The starting design is a 71-residue minibinder whose three helices lie against a YlxP-like protein from Lentisphaerota, mostly on the target's β-strands.

Target sequence: MIVGILTLELDIPQAYSLKDKRMVLNRVRDRLRQKFNVAVAEVGENDVWNAATVGVVTVSNEQRHANRMLSTVVAYVETLRDCTVADVAMEFL

Starting binder: QLEALREFLERYNRRYASGGARARRSIRRILRVLLEHLEEAEPRFARQFGADSPEVAAVRELAREVRELLA

Predicted structure:
Amino acid sequence: MIVGILTLELDIPQAYSLKDKRMVLNRVRDRLRQKFNVAVAEVGENDVWNAATVGVVTVSNEQRHANRMLSTVVAYVETLRDCTVADVAMEFL
Amino acid sequence: QLEALREFLERYNRRYASGGARARRSIRRILRVLLEHLEEAEPRFARQFGADSPEVAAVRELAREVRELLA
Repeated sequence: MIVGILTLELDIPQAYSLKDKRMVLNRVRDRLRQKFNVAVAEVGENDVWNAATVGVVTVSNEQRHANRMLSTVVAYVETLRDCTVADVAMEFL
Repeated sequence: QLEALREFLERYNRRYASGGARARRSIRRILRVLLEHLEEAEPRFARQFGADSPEVAAVRELAREVRELLA
């Protein structure tokens, strides 16, 4: 069994309040859960409206499959218009 | 494996350089997300590999370890 953990640092340049940020993050989470077999949550200690750290977790029996899925998640988030991917980290356990 | 999970949590904590109560809350969020996903994965793995498979055993063991960390 392999656990894939993707950490995304997102910029949210159009957010002007915590409410705006939450709307964007909820949309990102919902779209990721609809398209991929993943669990998603905001992680980190970020109090600013225009940035977030998002954790994406998947489990698989093969590292290649987990890697391919999480790489596809990154590519998909990069297509979104209401946030920008500032940094990516992937870990496999 | 618990060792790999602990190493990941240490690297995560260092990356955000916060320590203390906020760092513990962030780590707990990651663990809860992981636990939720493991609990959803267990029946999927049981259907795919069999309830007595090593794959299901590994899911159960990691879930147990994560529950202990959250306790």

Helix 1 of the binder packs on the target's Ile5, Val43 and Leu93 and forms salt bridges with Asp87 and Glu91. Helix 2 runs from an acidic target loop around Glu45, across Ala39, Ala41 and Val57, to Asn61. Helix 3 rests on the target's Met1.

All structures and outcomes here are model predictions, plausible but untested by experiment. Each mutant is made from the current lead, the best design so far, and compared with it. Mutations always refer to the binder.

## Position 22

What happens when methionine replaces an arginine beside the acidic loop? R22M changes a helix 2 residue that packs on the target's Glu45 and pairs with Asp47.

The mutation is computed to be roughly neutral, and the starting design stays the lead. Met22 packs on the target's Gly44 and Glu45, which may offset the lost salt bridge.

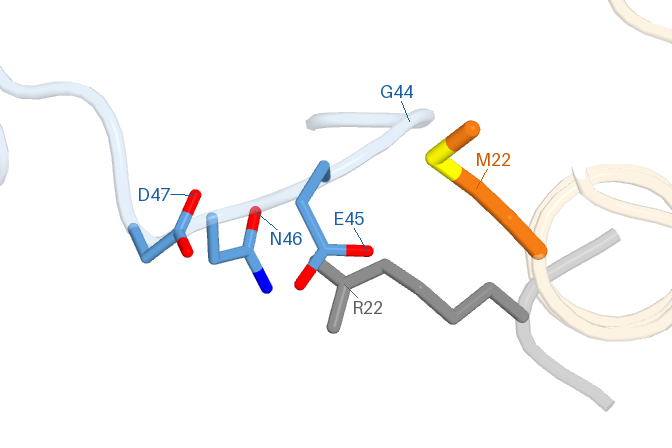
R22M near target residues Gly44 to Asp47, with the old side chain in gray, the new one in orange and the target in blue. Throughout, dashed lines are the polar contacts of just the one model drawn; the text counts only contacts that most of the models share.

## Aspartate at 45

How does a small acid fare in place of a ring? F45D replaces a helix 2 phenylalanine that lies on the target's Val59 and Ser60.

This is computed to be unfavorable. Asp45 finds no lasting contact, and the binder's Phe49 also loses the target's Asn61. A short, charged side chain probably cannot cover this patch.

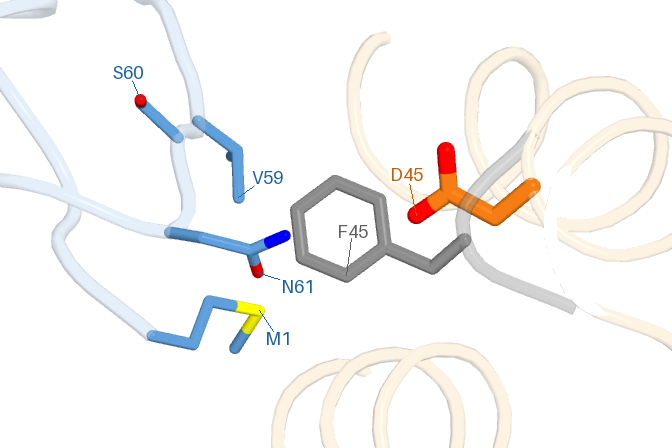
F45D beside the target's Met1, Val59, Ser60 and Asn61.

## Positions 23 and 34

What do larger hydrophobic residues do on helix 2? In A23I/L34W, the original alanine has no steady target contact, while the leucine packs on the target's Val3.

The pair is computed to be strongly unfavorable, and the model cannot place the binder reliably. Tryptophan may be too large to fit against the strands, though A23I could also contribute.

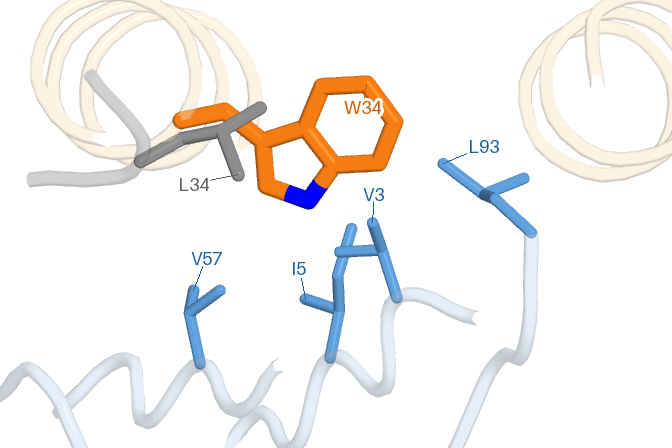
L34W with the target's Val3, Ile5, Val57 and Leu93.

## Positions 26 and 29

Can nonpolar residues stand in for polar ones at the loop? S26A/R29F replaces a serine and an arginine that both hydrogen-bond to the backbone of the target's Gly44.

The computed effect is very unfavorable, with no dependable binding pose. Neither new side chain can hydrogen-bond, and the ring may crowd the loop, but their effects cannot be separated.

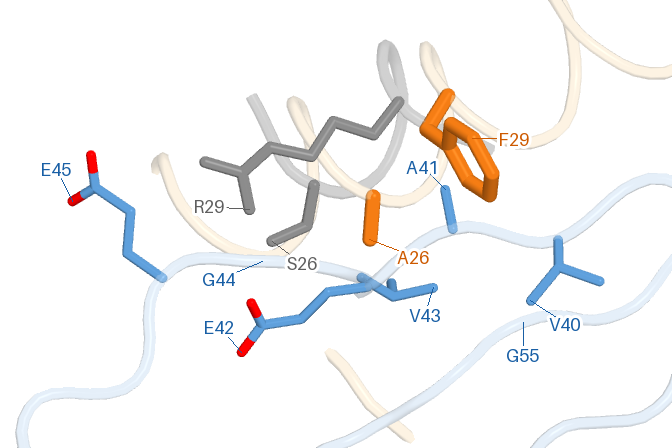
S26A/R29F along target residues Val40 to Glu45.

## Positions 12 and 30

What comes of two conservative swaps around the target's Val43? Y12F/I30M changes a helix 1 tyrosine and a helix 2 isoleucine that both pack on it.

Together they are computed to be strongly favorable, and this mutant becomes the lead. Both keep Val43, while Phe12 adds the target's Thr7 and Met30 reaches its Ile5. The binder's Ser26 also gains a hydrogen bond to the backbone of target Glu45. Dropping a hydroxyl and using a flexible, unbranched chain may let the helices fit this largely nonpolar surface better, though neither mutation is tested alone.

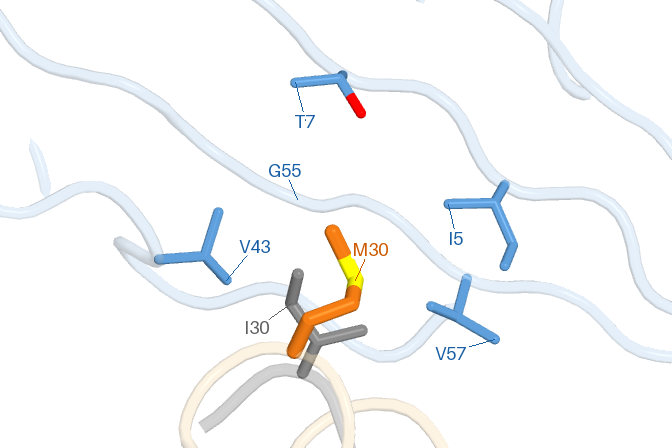
I30M among the target's Ile5, Thr7, Val43 and Val57.

## Position 37

What if a well-connected side chain is removed entirely? H37G takes away a helix 2 histidine that packs on target residues 37 to 39 and 57 to 59 and hydrogen-bonds to the backbone of Val59.

The change is computed to be favorable and joins Y12F/I30M in the lead. Gly37 only grazes the target, but other binder residues step in: Glu36 packs on Ala39, Arg44 bonds to the Val59 backbone, and Phe45 reaches Asn61. Glycine usually destabilizes a helix, so the gain suggests that the histidine, for all its contacts, was keeping its neighbors from settling.

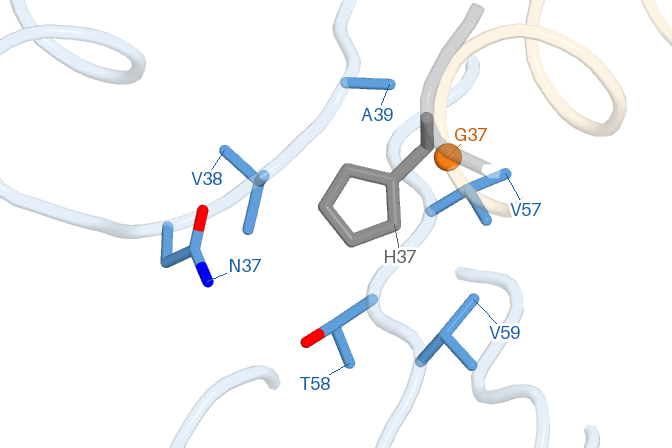
H37G facing target residues Asn37 to Ala39 and Val57 to Val59.

## Positions 15 and 17

How do changes at the end of helix 1 play out? R15K/A17G alters an arginine that now only brushes the target's Asp87 and Ala89, and a loop alanine with no steady contact.

The computed result is essentially unchanged, so the lead stands. Lys15 forms a salt bridge with the target's Asp87, and Gly17 stays out of the interface. An ion pair at the rim may gain little over contact with water.

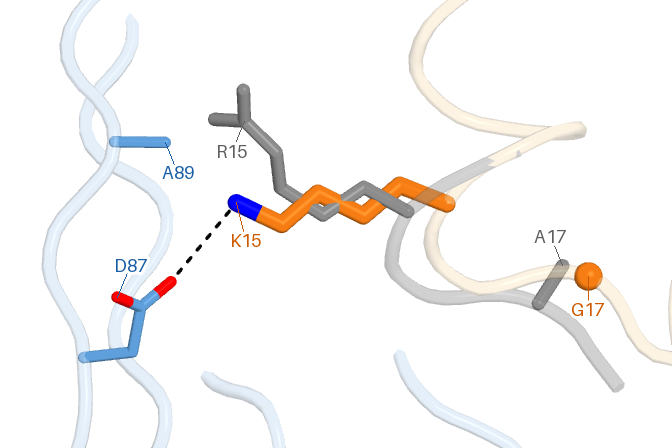
R15K/A17G with the target's Asp87 and Ala89.

## Position 25

How much does a salt bridge to the target's Glu45 matter? R25A shortens a helix 2 arginine that both packs and pairs with it.

The mutant is computed to be about level with the lead and is not kept. Ala25 loses the contact, but the binder's Arg29 also pairs with this glutamate in the lead, which may make Arg25 redundant.

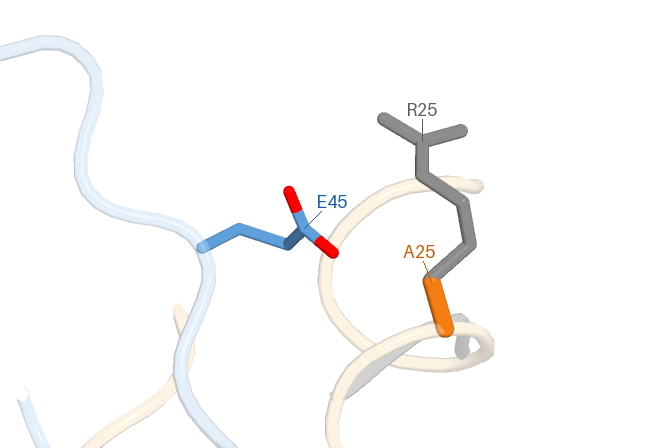
R25A next to the target's Glu45.

## Positions 1 and 34

What does a positive charge do against the strands? Q1M/L34R replaces the terminal glutamine, which skims the target's Met1, and the leucine now packed on its Ile5 and Val57.

This mutant is computed to be highly unfavorable and has no trustworthy pose. Burying arginine among hydrocarbon side chains is the likelier cause, although Q1M is not ruled out.

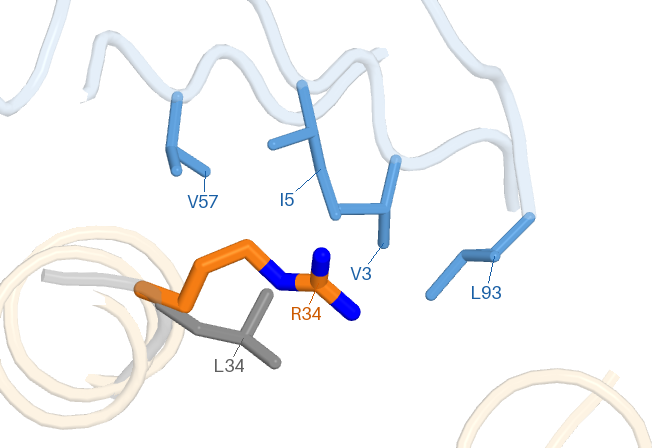
L34R, laid onto the lead's pose, with the target's Val3, Ile5, Val57 and Leu93.

## Position 44

Can packing substitute for a backbone hydrogen bond? R44M removes the helix 2 arginine that bonds to the target's Val59.

The swap is computed to be about neutral and is set aside. Met44 packs on the target's Asn37 instead, so that hydrogen bond seems replaceable.

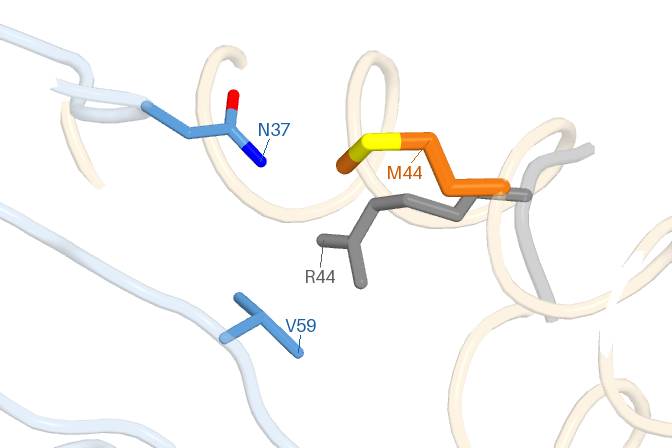
R44M near the target's Asn37 and Val59.

## Methionine at 45

How does a flexible nonpolar chain compare with the ring? F45M replaces the phenylalanine that, in the current lead, touches the target's Met1, Ser60 and Asn61.

No real difference is computed, and phenylalanine stays. Met45 retains only the target's Asn61. Alongside the earlier aspartate, this suggests that the site needs a sizable nonpolar group but not necessarily an aromatic one.

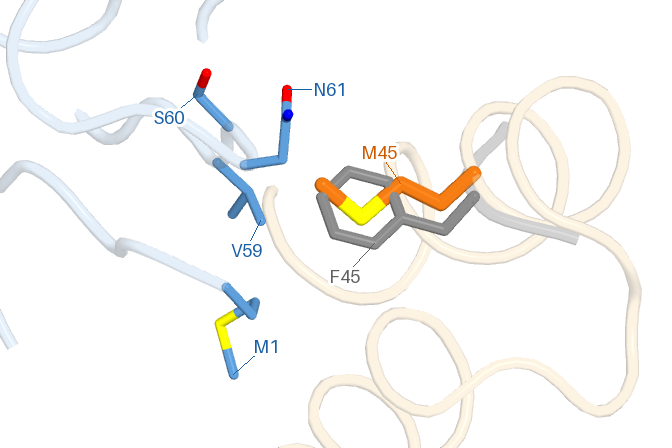
F45M beside the target's Met1, Val59, Ser60 and Asn61.

## Phenylalanine at 33

What does extra bulk do in the middle of helix 2? V33F enlarges a valine seated on the target's Ala39, Val40, Ala41 and Val57.

It is computed to be markedly unfavorable. Phe33 keeps those contacts and adds the target's Gly55 and Val56, while the binder's Arg44 picks up Asn37. However, the binder's Met30 loses Ile5, and its Ser26 loses a hydrogen bond to the Val43 backbone. The ring probably props the helix away from the strands.

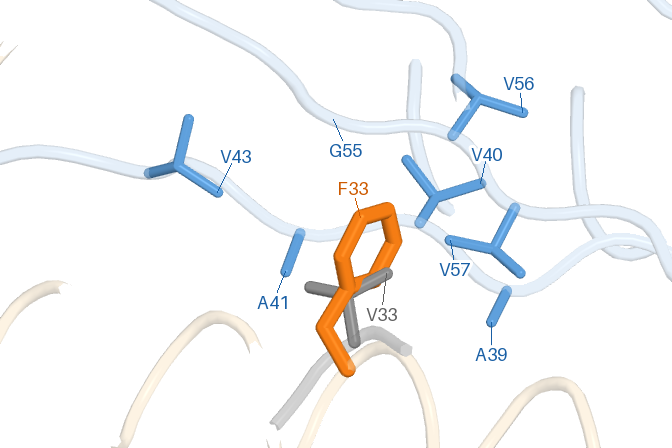
V33F over the target's Ala39 to Ala41 and Gly55 to Val57.

## Position 4

How does an acid behave near the start of helix 1? A4E replaces an alanine in glancing contact with the target's Leu93.

The effect is computed to be negligible, and the lead is unchanged. Glu4 touches that leucine just as lightly, so its charge can probably stay in solvent.

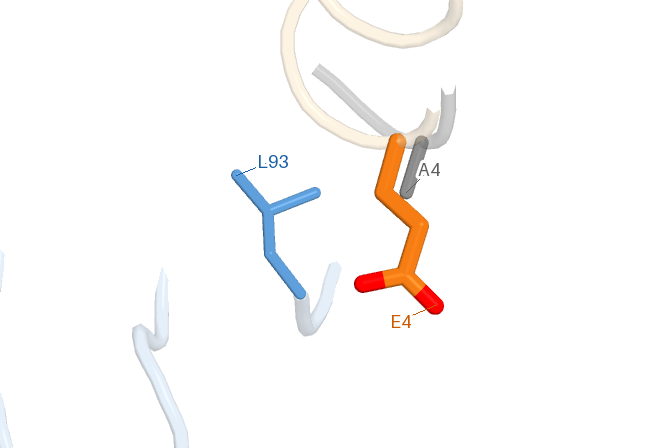
A4E beside the target's Leu93.

## Positions 29 and 42

What follows from shortening two charged residues on helix 2? R29A/E42D changes an arginine that packs on the target's Val43, bonds to the Gly44 backbone and pairs with Glu45, plus a glutamate with no steady contact.

The pair is computed to be close to neutral and is not carried forward. Ala29 keeps only the packing on the target's Val43, and Asp42 stays clear. Arginine's polar contacts appear dispensable here, perhaps because the binder's Arg25 and Ser26 remain to hold the loop.

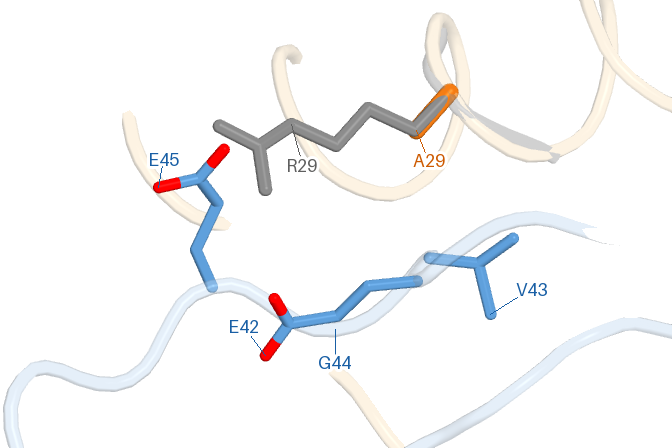
R29A alongside target residues Glu42 to Glu45.

## Positions 33 and 40

What about smaller side chains further along helix 2? V33A/E40G trims the valine on the target's Ala39 to Ala41 and Val57, and a glutamate that just reaches its Asn37.

This combination is computed to be unfavorable. Ala33 makes only faint contact with the strands, and Gly40 has no steady partner. Lost packing is a likely reason, though another glycine could also loosen the helix.

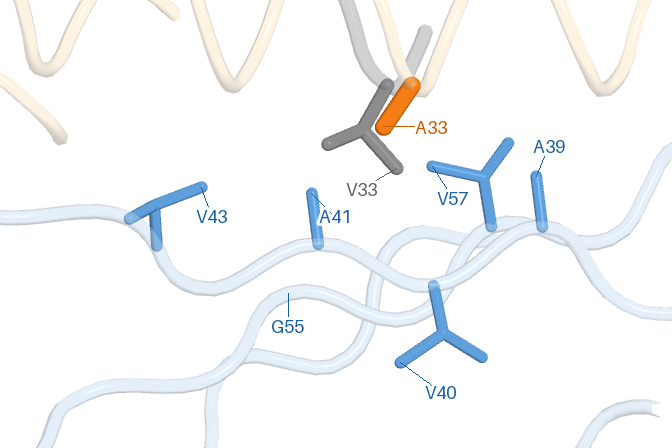
V33A over the target's Ala39, Val40, Ala41 and Val57.

## Position 15

Does this helix 1 position need a charge? R15N replaces the arginine lying lightly against the target's Asp87 and Ala89.

The computed outcome barely moves, and arginine remains. Asn15 has no lasting target contact. Since a salt-bridging lysine made little difference either, the position probably contributes little.

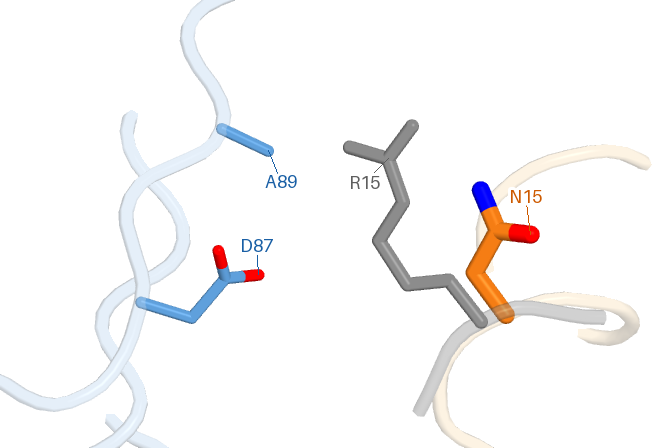
R15N near the target's Asp87 and Ala89.

## Positions 29 and 59

How are larger residues received on helices 2 and 3? R29Y/V59M replaces the arginine that engages the target's Val43, Gly44 and Glu45, and a valine resting on its Met1.

The mutant is computed to be strongly unfavorable. Tyr29 keeps only the target's Val43, and Met59 still touches Met1, but the binder's Arg22 loses Glu45 and its Ala58 loses Met1. The Ala29 mutant gave up the same polar contacts with little effect, so added bulk at either site is a more plausible cause.

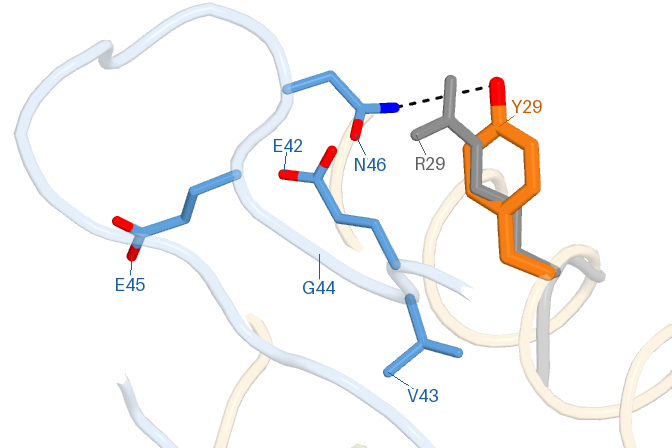
R29Y alongside target residues Glu42 to Asn46.

## What the target wants

The best design is Y12F/I30M/H37G, computed to be much more favorable than the start, with a confidently predicted interface.

Final binder: QLEALREFLERFNRRYASGGARARRSIRRMLRVLLEGLEEAEPRFARQFGADSPEVAAVRELAREVRELLA

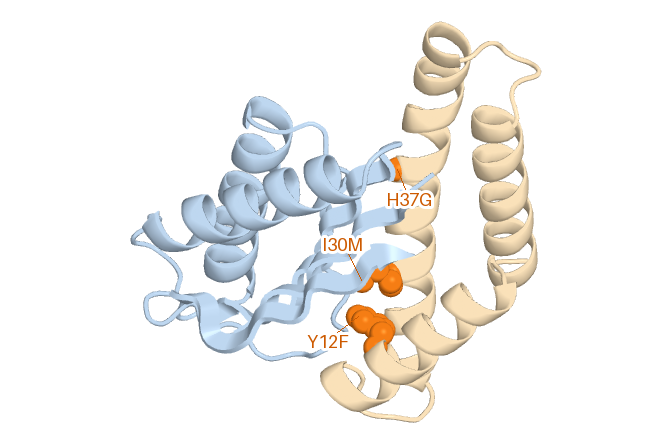
The final complex, with the target in pale blue, the binder in pale orange and the changed side chains as orange spheres.

The predictions favor a close, nonpolar fit over the target's Ile5, Val43, Ala39, Ala41 and Val57. On the binder, that means Phe12 and Met30 together, a valine-sized residue at 33 and leucine at 34. Glycine is preferred to histidine at 37, apparently leaving room for its neighbors. Position 45 suits phenylalanine or methionine near the target's Asn61. Binder Phe8, Tyr16 and the helix 3 patch on target Met1 round out the interface, though none is tested alone.

The charged rim is more forgiving. Binder arginines 15, 22, 25, 29 and 44 can each be replaced in separate mutants with little predicted change. Ser26, which bonds to the target's backbone at the acidic loop, is safest kept.

The predictions argue against a ring at binder position 33 and aspartate at 45. Less certainly, because these come from paired mutations, they disfavor tryptophan or arginine at 34, alanine at 33 and aromatics at 29. On this surface, the model appears to reward side chains that let the whole helix settle, even when they touch less of the target themselves.